# An antibody Fv against a DUF551 domain-containing protein

The target is a DUF551 domain-containing protein: MSTWKTISSAPLDQVVMTKIDDVDGCRNEQKLIQTQRDPGCRRIWWFPDMSMYVYYQPTHWRPVGEGA

The starting Fv, numbered sequentially along each chain: VH: EVQLVESGGGLVQPGGSLRLSCAASGFTLSIYVMNWVRQAPGKGLEWVGEIVSYGDEVTTHYAESVKGRFTISRDDSKNSLYLQMNSLKTEDTAVYYCAREGAPDPNGRRPHDGQEPWGQGTTVTVSS VL: DIVMTQTPLSLSVTPGQPASISCKSSQSLFEVKGITLLNWVLQKPGQSPQRLIYERSNRDSGVPDRFSGSGSGTDFTLKISRVEAEDVGVYYCMQFEGSPTFGQGTKLEIK

This is the structural model for those sequences.
Amino acid sequence: MSTWKTISSAPLDQVVMTKIDDVDGCRNEQKLIQTQRDPGCRRIWWFPDMSMYVYYQPTHWRPVGEGA
Amino acid sequence: EVQLVESGGGLVQPGGSLRLSCAASGFTLSIYVMNWVRQAPGKGLEWVGEIVSYGDEVTTHYAESVKGRFTISRDDSKNSLYLQMNSLKTEDTAVYYCAREGAPDPNGRRPHDGQEPWGQGTTVTVSS
Amino acid sequence: DIVMTQTPLSLSVTPGQPASISCKSSQSLFEVKGITLLNWVLQKPGQSPQRLIYERSNRDSGVPDRFSGSGSGTDFTLKISRVEAEDVGVYYCMQFEGSPTFGQGTKLEIK
Repeated sequence: MSTWKTISSAPLDQVVMTKIDDVDGCRNEQKLIQTQRDPGCRRIWWFPDMSMYVYYQPTHWRPVGEGA
Repeated sequence: EVQLVESGGGLVQPGGSLRLSCAASGFTLSIYVMNWVRQAPGKGLEWVGEIVSYGDEVTTHYAESVKGRFTISRDDSKNSLYLQMNSLKTEDTAVYYCAREGAPDPNGRRPHDGQEPWGQGTTVTVSS
Repeated sequence: DIVMTQTPLSLSVTPGQPASISCKSSQSLFEVKGITLLNWVLQKPGQSPQRLIYERSNRDSGVPDRFSGSGSGTDFTLKISRVEAEDVGVYYCMQFEGSPTFGQGTKLEIK
């Protein structure tokens, strides 16, 4: 059984399923990967192919493939 | 439409405190990186600090020049950003802007309205 | 922090002539699939700052194609192929790969 976790626990450099789930509802469910330049720097979320970063912060994540 | 409006600036003596507000409309600010940026008279732009949410965690970062004296906070129920400034110095005299980091729409390559929102600024004068 | 250093700090240009502004970072900036987290911001006289170029080389909506951004590593450049009167103002580079930092600004004036 897959469960959504808060984004604060998401791993670096690993493609995960993400979503926004806040007062405006669930949206933007998609695979993303996060990077961090150095410890203490901002974490940045990218599409899995690294072609573009997203300007928002996802709120939840889960491992890819656990939703089945 | 997307809008940011700063308020709360004024004249304050060195050592004093002041709280600036930034009201956001047209977007939910809590999922974006929000910044405070200042500009001293006749000088360039200086980043002051940021507030970033990682789910239920909120993280703030500050420029060294203000660390320990300034605190960024947010009230999601009012869709508002705040800058608490303590132990003010004359070198803190500036126009203070709030700004949303305006990356392209994740489903496209263009910003929604072609703008990265900055407020109009609010002026803080620290003088005896 | 990553220090951004702009040259020149002031630039006076005859209308129709090109202009070039350099921005150097104290640390190499990441490039991922042609994306560098570096913006150019323009502040026209009496106005709030506004973004001109995002991700090193992408023009914001409504920005004329005479503006172009380029560079890699530590060296970045904003070019204006033909300066016009409405281009006056102060140009800043900024990075947001780490904690955001701005260059000192380059004031562009018409000669």

All structures and effects on binding described here are computed predictions, not measurements.

## The heavy-chain loops and their light-chain neighbours

The first candidate is heavy-chain P106D in CDR-H3, where the proline grazes target Phe47, Met52 and Tyr55. It is predicted to be neutral, so the starting design remains the reference, the best design so far. The aspartate rests against target Met52, which offers its charge no partner.

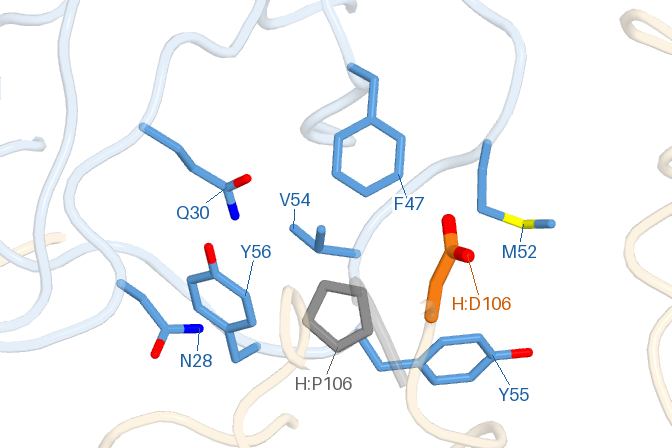
Heavy-chain P106D near target Phe47, Met52 and Tyr55, with the old side chain gray, the new one orange and target residues blue. Throughout, dashed lines are the polar contacts of just the one model drawn; a bond that most other predictions lack is treated as absent in the text.

Heavy-chain D105F and P106G replace that same proline along with Asp105, which brushes target Met52. Predicted affinity decreases, and the complex has no reliable pose. Glycine may loosen the loop, but the two effects cannot be separated here.

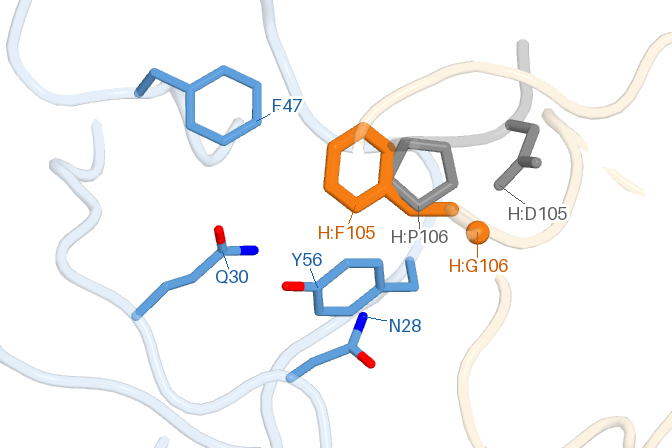
Heavy-chain D105F and P106G near target Phe47 and Tyr56, with the old binder laid onto the new pose.

Next come heavy-chain V33P and G55Y. Val33 lies against target Arg42, while Gly55 skims target Ile7, Pro58 and Thr59. The pair is expected to hurt and leaves the binding mode uncertain. Proline could distort CDR-H1, or tyrosine could crowd CDR-H2.

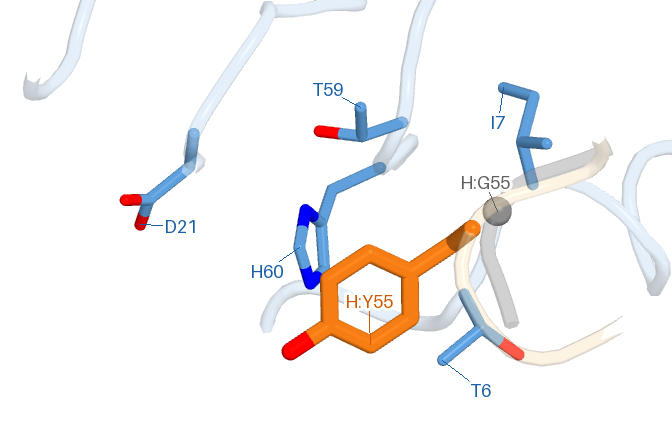
Heavy-chain G55Y near target Thr6, Ile7 and Thr59.

Heavy-chain A103G removes a methyl group that sits against target Tyr55. The replacement is predicted to be tolerated but is not kept. Glycine hardly reaches the ring, suggesting that this small contact contributes little.

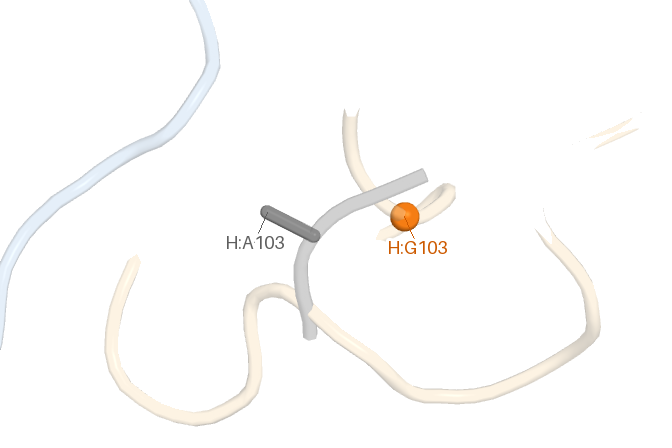
Heavy-chain A103G, with the old binder laid onto the new pose.

Heavy-chain Y32D and light-chain F96Y alter two aromatic contacts, the first with target Tyr55 and Tyr56, the second with target Tyr53. Together they are predicted to be damaging, and no dependable pose emerges. Putting a carboxylate in place of a ring among tyrosines is a plausible cause, though neither replacement is tested alone.

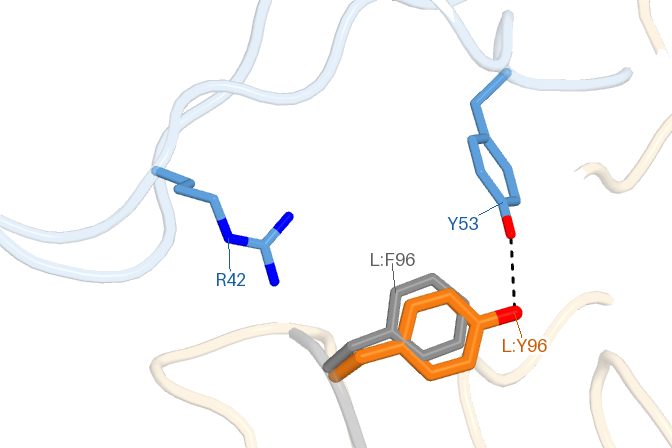
Light-chain F96Y beside target Arg42 and Tyr53.

In CDR-L1, light-chain K33R replaces a lysine that hydrogen-bonds to the backbone of target Asp49 and leans on target Met50. Predicted affinity is essentially unchanged, and the reference stands. Arginine makes the same contacts, so either long, basic side chain seems to serve.

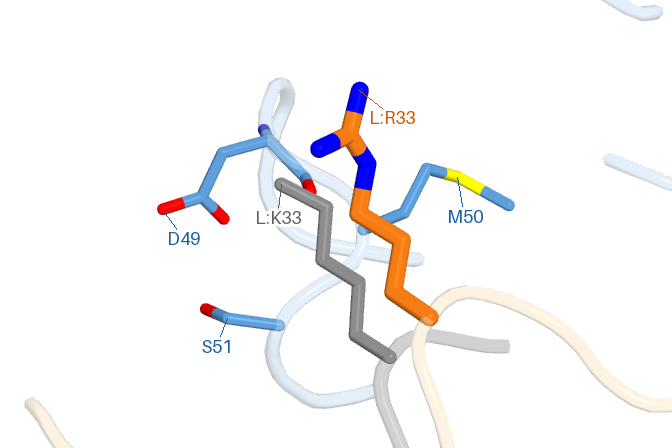
Light-chain K33R with target Asp49, Met50 and Ser51.

Heavy-chain I31T changes a CDR-H1 residue that nestles against target Ile20 and Tyr56 and shares a backbone hydrogen bond with target Gln57. This is predicted to be deleterious. The new pose is too uncertain to read, but the smaller, more polar threonine probably covers that hydrophobic patch less well.

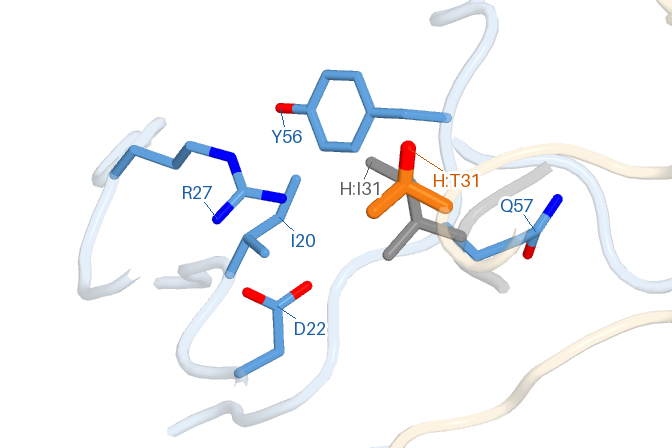
Heavy-chain I31T among target Ile20, Tyr56 and Gln57.

## Around target Cys41 and the tyrosine patch

Light-chain G98Q adds a side chain in CDR-L3, where glycine just reaches target Cys41. It is expected to help, and this candidate becomes the reference. Glutamine only brushes target Cys41 and Arg42, while heavy-chain Tyr54 gains contact with target Gln57. These modest changes do not clearly explain the gain.

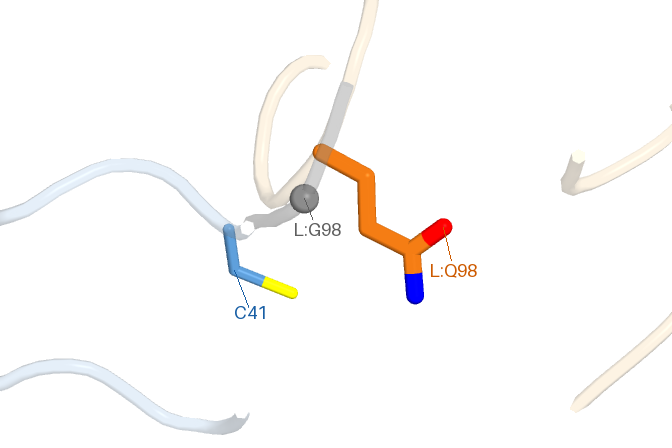
Light-chain G98Q beside target Cys41.

In CDR-L2, light-chain E55Y replaces a glutamate lying against target Tyr53. Predicted affinity decreases. The new ring still meets that tyrosine, while target Tyr55 trades contact with heavy-chain Ala103 for heavy-chain Asp105. The added bulk may shift CDR-H3, but the cause is unclear.

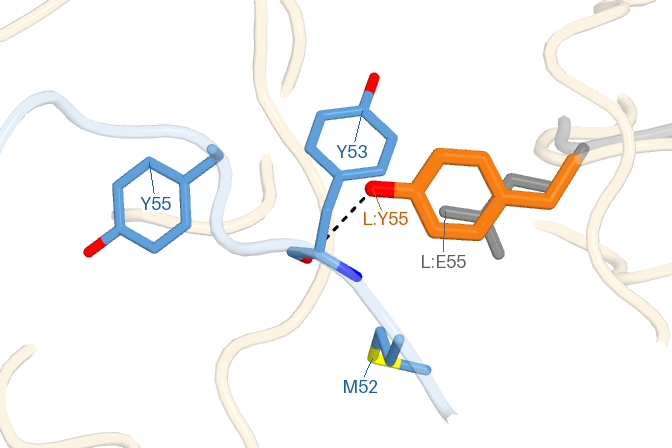
Light-chain E55Y with target Met52, Tyr53 and Tyr55.

Heavy-chain R109H exchanges a CDR-H3 arginine that contacts target Phe47 and hydrogen-bonds to target Ser51. The change is predicted to be neutral and is not carried forward. Histidine makes no consistent target contact, so the arginine's interactions appear dispensable.

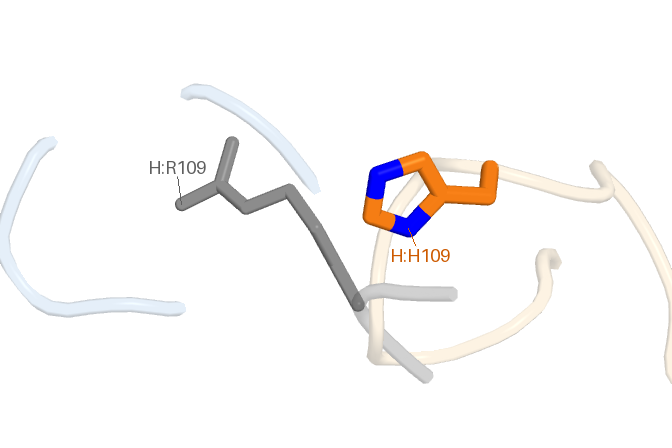
Heavy-chain R109H, with the old binder laid onto the new pose.

The next candidate combines heavy-chain I31Q and E101Y. Ile31 engages target Ile20, Tyr56 and Gln57, while Glu101 forms a salt bridge with target Arg42 and touches target Tyr55. Predicted affinity decreases sharply, and the binder cannot be placed with confidence. Losing both a hydrophobic contact and a charge pair could explain this, though their shares are unknown.

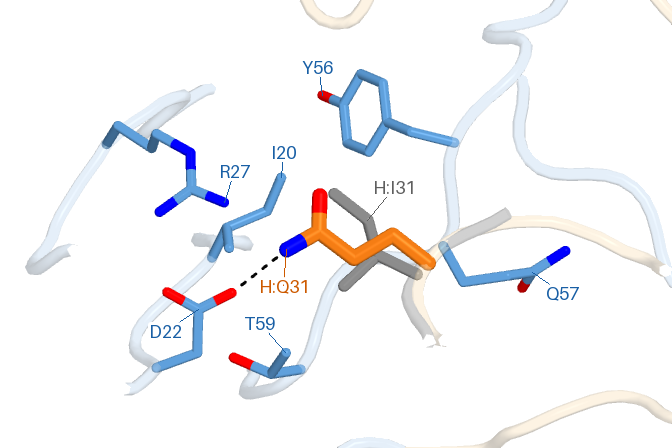
Heavy-chain I31Q near target Ile20, Tyr56 and Gln57.

## The target loop from Arg37 to Arg43

Light-chain Q98R revisits the glutamine that lightly contacts target Cys41 and Arg42. It is predicted to be advantageous and gives a new reference. Arginine forms a salt bridge with target Asp38 and lies along target Gly40 and Cys41, so its reach and charge probably both matter. Elsewhere, light-chain Phe30 picks up target Ile44, and heavy-chain Tyr54 lets go of target Gln57.

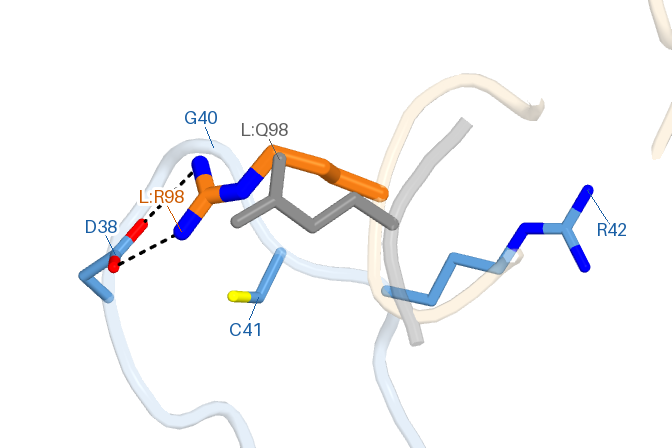
Light-chain Q98R with target Asp38, Gly40, Cys41 and Arg42.

Heavy-chain D105F returns, now with light-chain F30W. The aspartate grazes target Met52, and the light-chain phenylalanine rests on target Arg37 and Ile44. The pair is predicted to be tolerated, leaving the reference unchanged. Heavy-chain Phe105 covers target Met52 and Tyr55, and light-chain Trp30 meets target Thr35 and Arg37. However, light-chain Arg98 loses target Gly40, and heavy-chain Arg110 loses a hydrogen bond to the target Tyr53 backbone. Gains and losses may cancel.

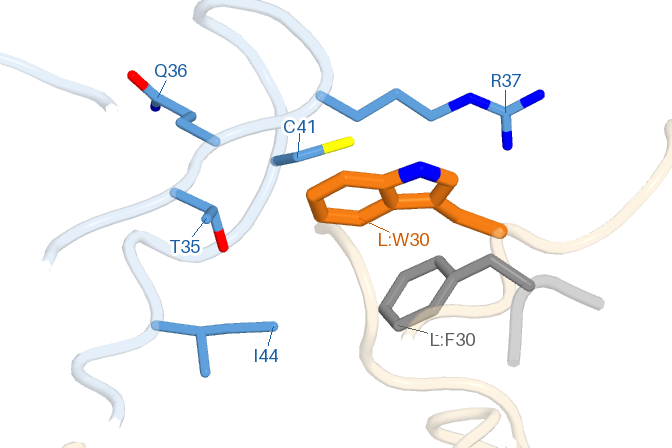
Light-chain F30W near target Thr35, Arg37 and Ile44.

Heavy-chain V33Y and A103N follow. In this reference, Val33 only skims target Arg42 and Gln57, and Ala103 sits against target Tyr55. Predicted affinity increases, and both replacements enter the reference. Tyr33 presses against target Arg42, Asn103 scarcely reaches target Tyr55, and heavy-chain Asp56 gains hydrogen bonds to target Thr6. An aromatic ring suits an arginine neighbour and may explain the gain, but neither replacement is isolated.

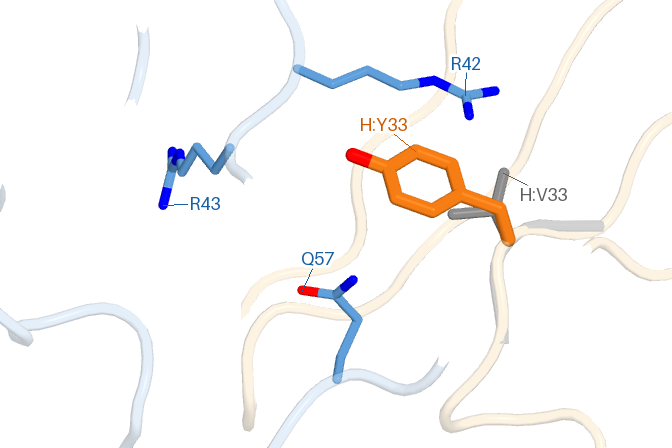
Heavy-chain V33Y with target Arg42, Arg43 and Gln57.

Heavy-chain E101L puts leucine in place of the glutamate salt-bridged to target Arg42. It is expected to hurt and is not kept. Leucine makes only glancing contact with that arginine, and a new hydrogen bond from heavy-chain Tyr33 to the target Arg43 backbone apparently cannot make up for the lost charge pair.

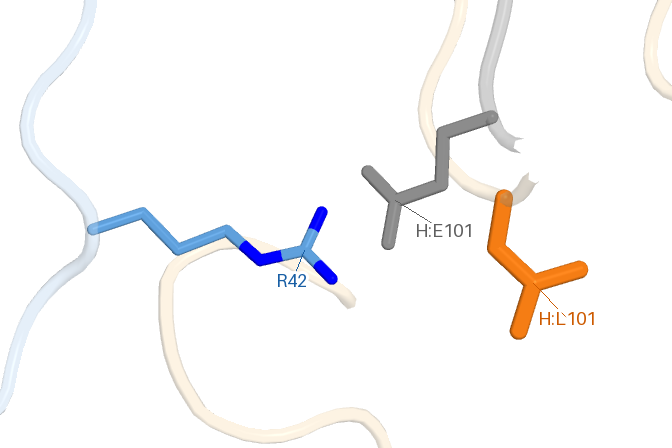
Heavy-chain E101L beside target Arg42.

## The interface as a whole

The best design carries heavy-chain V33Y and A103N plus light-chain G98R, reached through glutamine. Its predicted binding is far better than that of the starting Fv, with moderate confidence in the modelled interface.

Its sequence is: VH: EVQLVESGGGLVQPGGSLRLSCAASGFTLSIYYMNWVRQAPGKGLEWVGEIVSYGDEVTTHYAESVKGRFTISRDDSKNSLYLQMNSLKTEDTAVYYCAREGNPDPNGRRPHDGQEPWGQGTTVTVSS VL: DIVMTQTPLSLSVTPGQPASISCKSSQSLFEVKGITLLNWVLQKPGQSPQRLIYERSNRDSGVPDRFSGSGSGTDFTLKISRVEAEDVGVYYCMQFERSPTFGQGTKLEIK

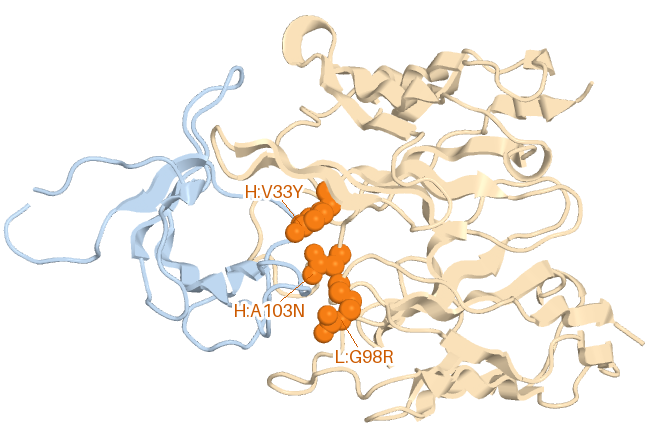
The final complex, with the target pale blue, the binder pale orange and side chains that differ from the start as orange spheres.

The predictions favor a binder that complements the target's charged loop. Target Arg42 takes glutamates at heavy-chain positions 50 and 101, with heavy-chain Tyr33 alongside, although that ring is supported only in combination with heavy-chain Asn103. Light-chain Glu97 pairs with target Arg37, and a long, basic side chain at light-chain position 98 reaches target Asp38.

They also favor keeping hydrophobic heavy-chain Ile31 against target Ile20 and Tyr56 and, less certainly, aromatic heavy-chain Tyr32 against target Tyr55 and Tyr56. Light-chain position 33 accepts lysine or arginine, and heavy-chain positions 103, 106 and 109 allow some variation. The changes to avoid are polar residues at heavy-chain position 31, loss of the acid at heavy-chain position 101, and tyrosine at light-chain position 55.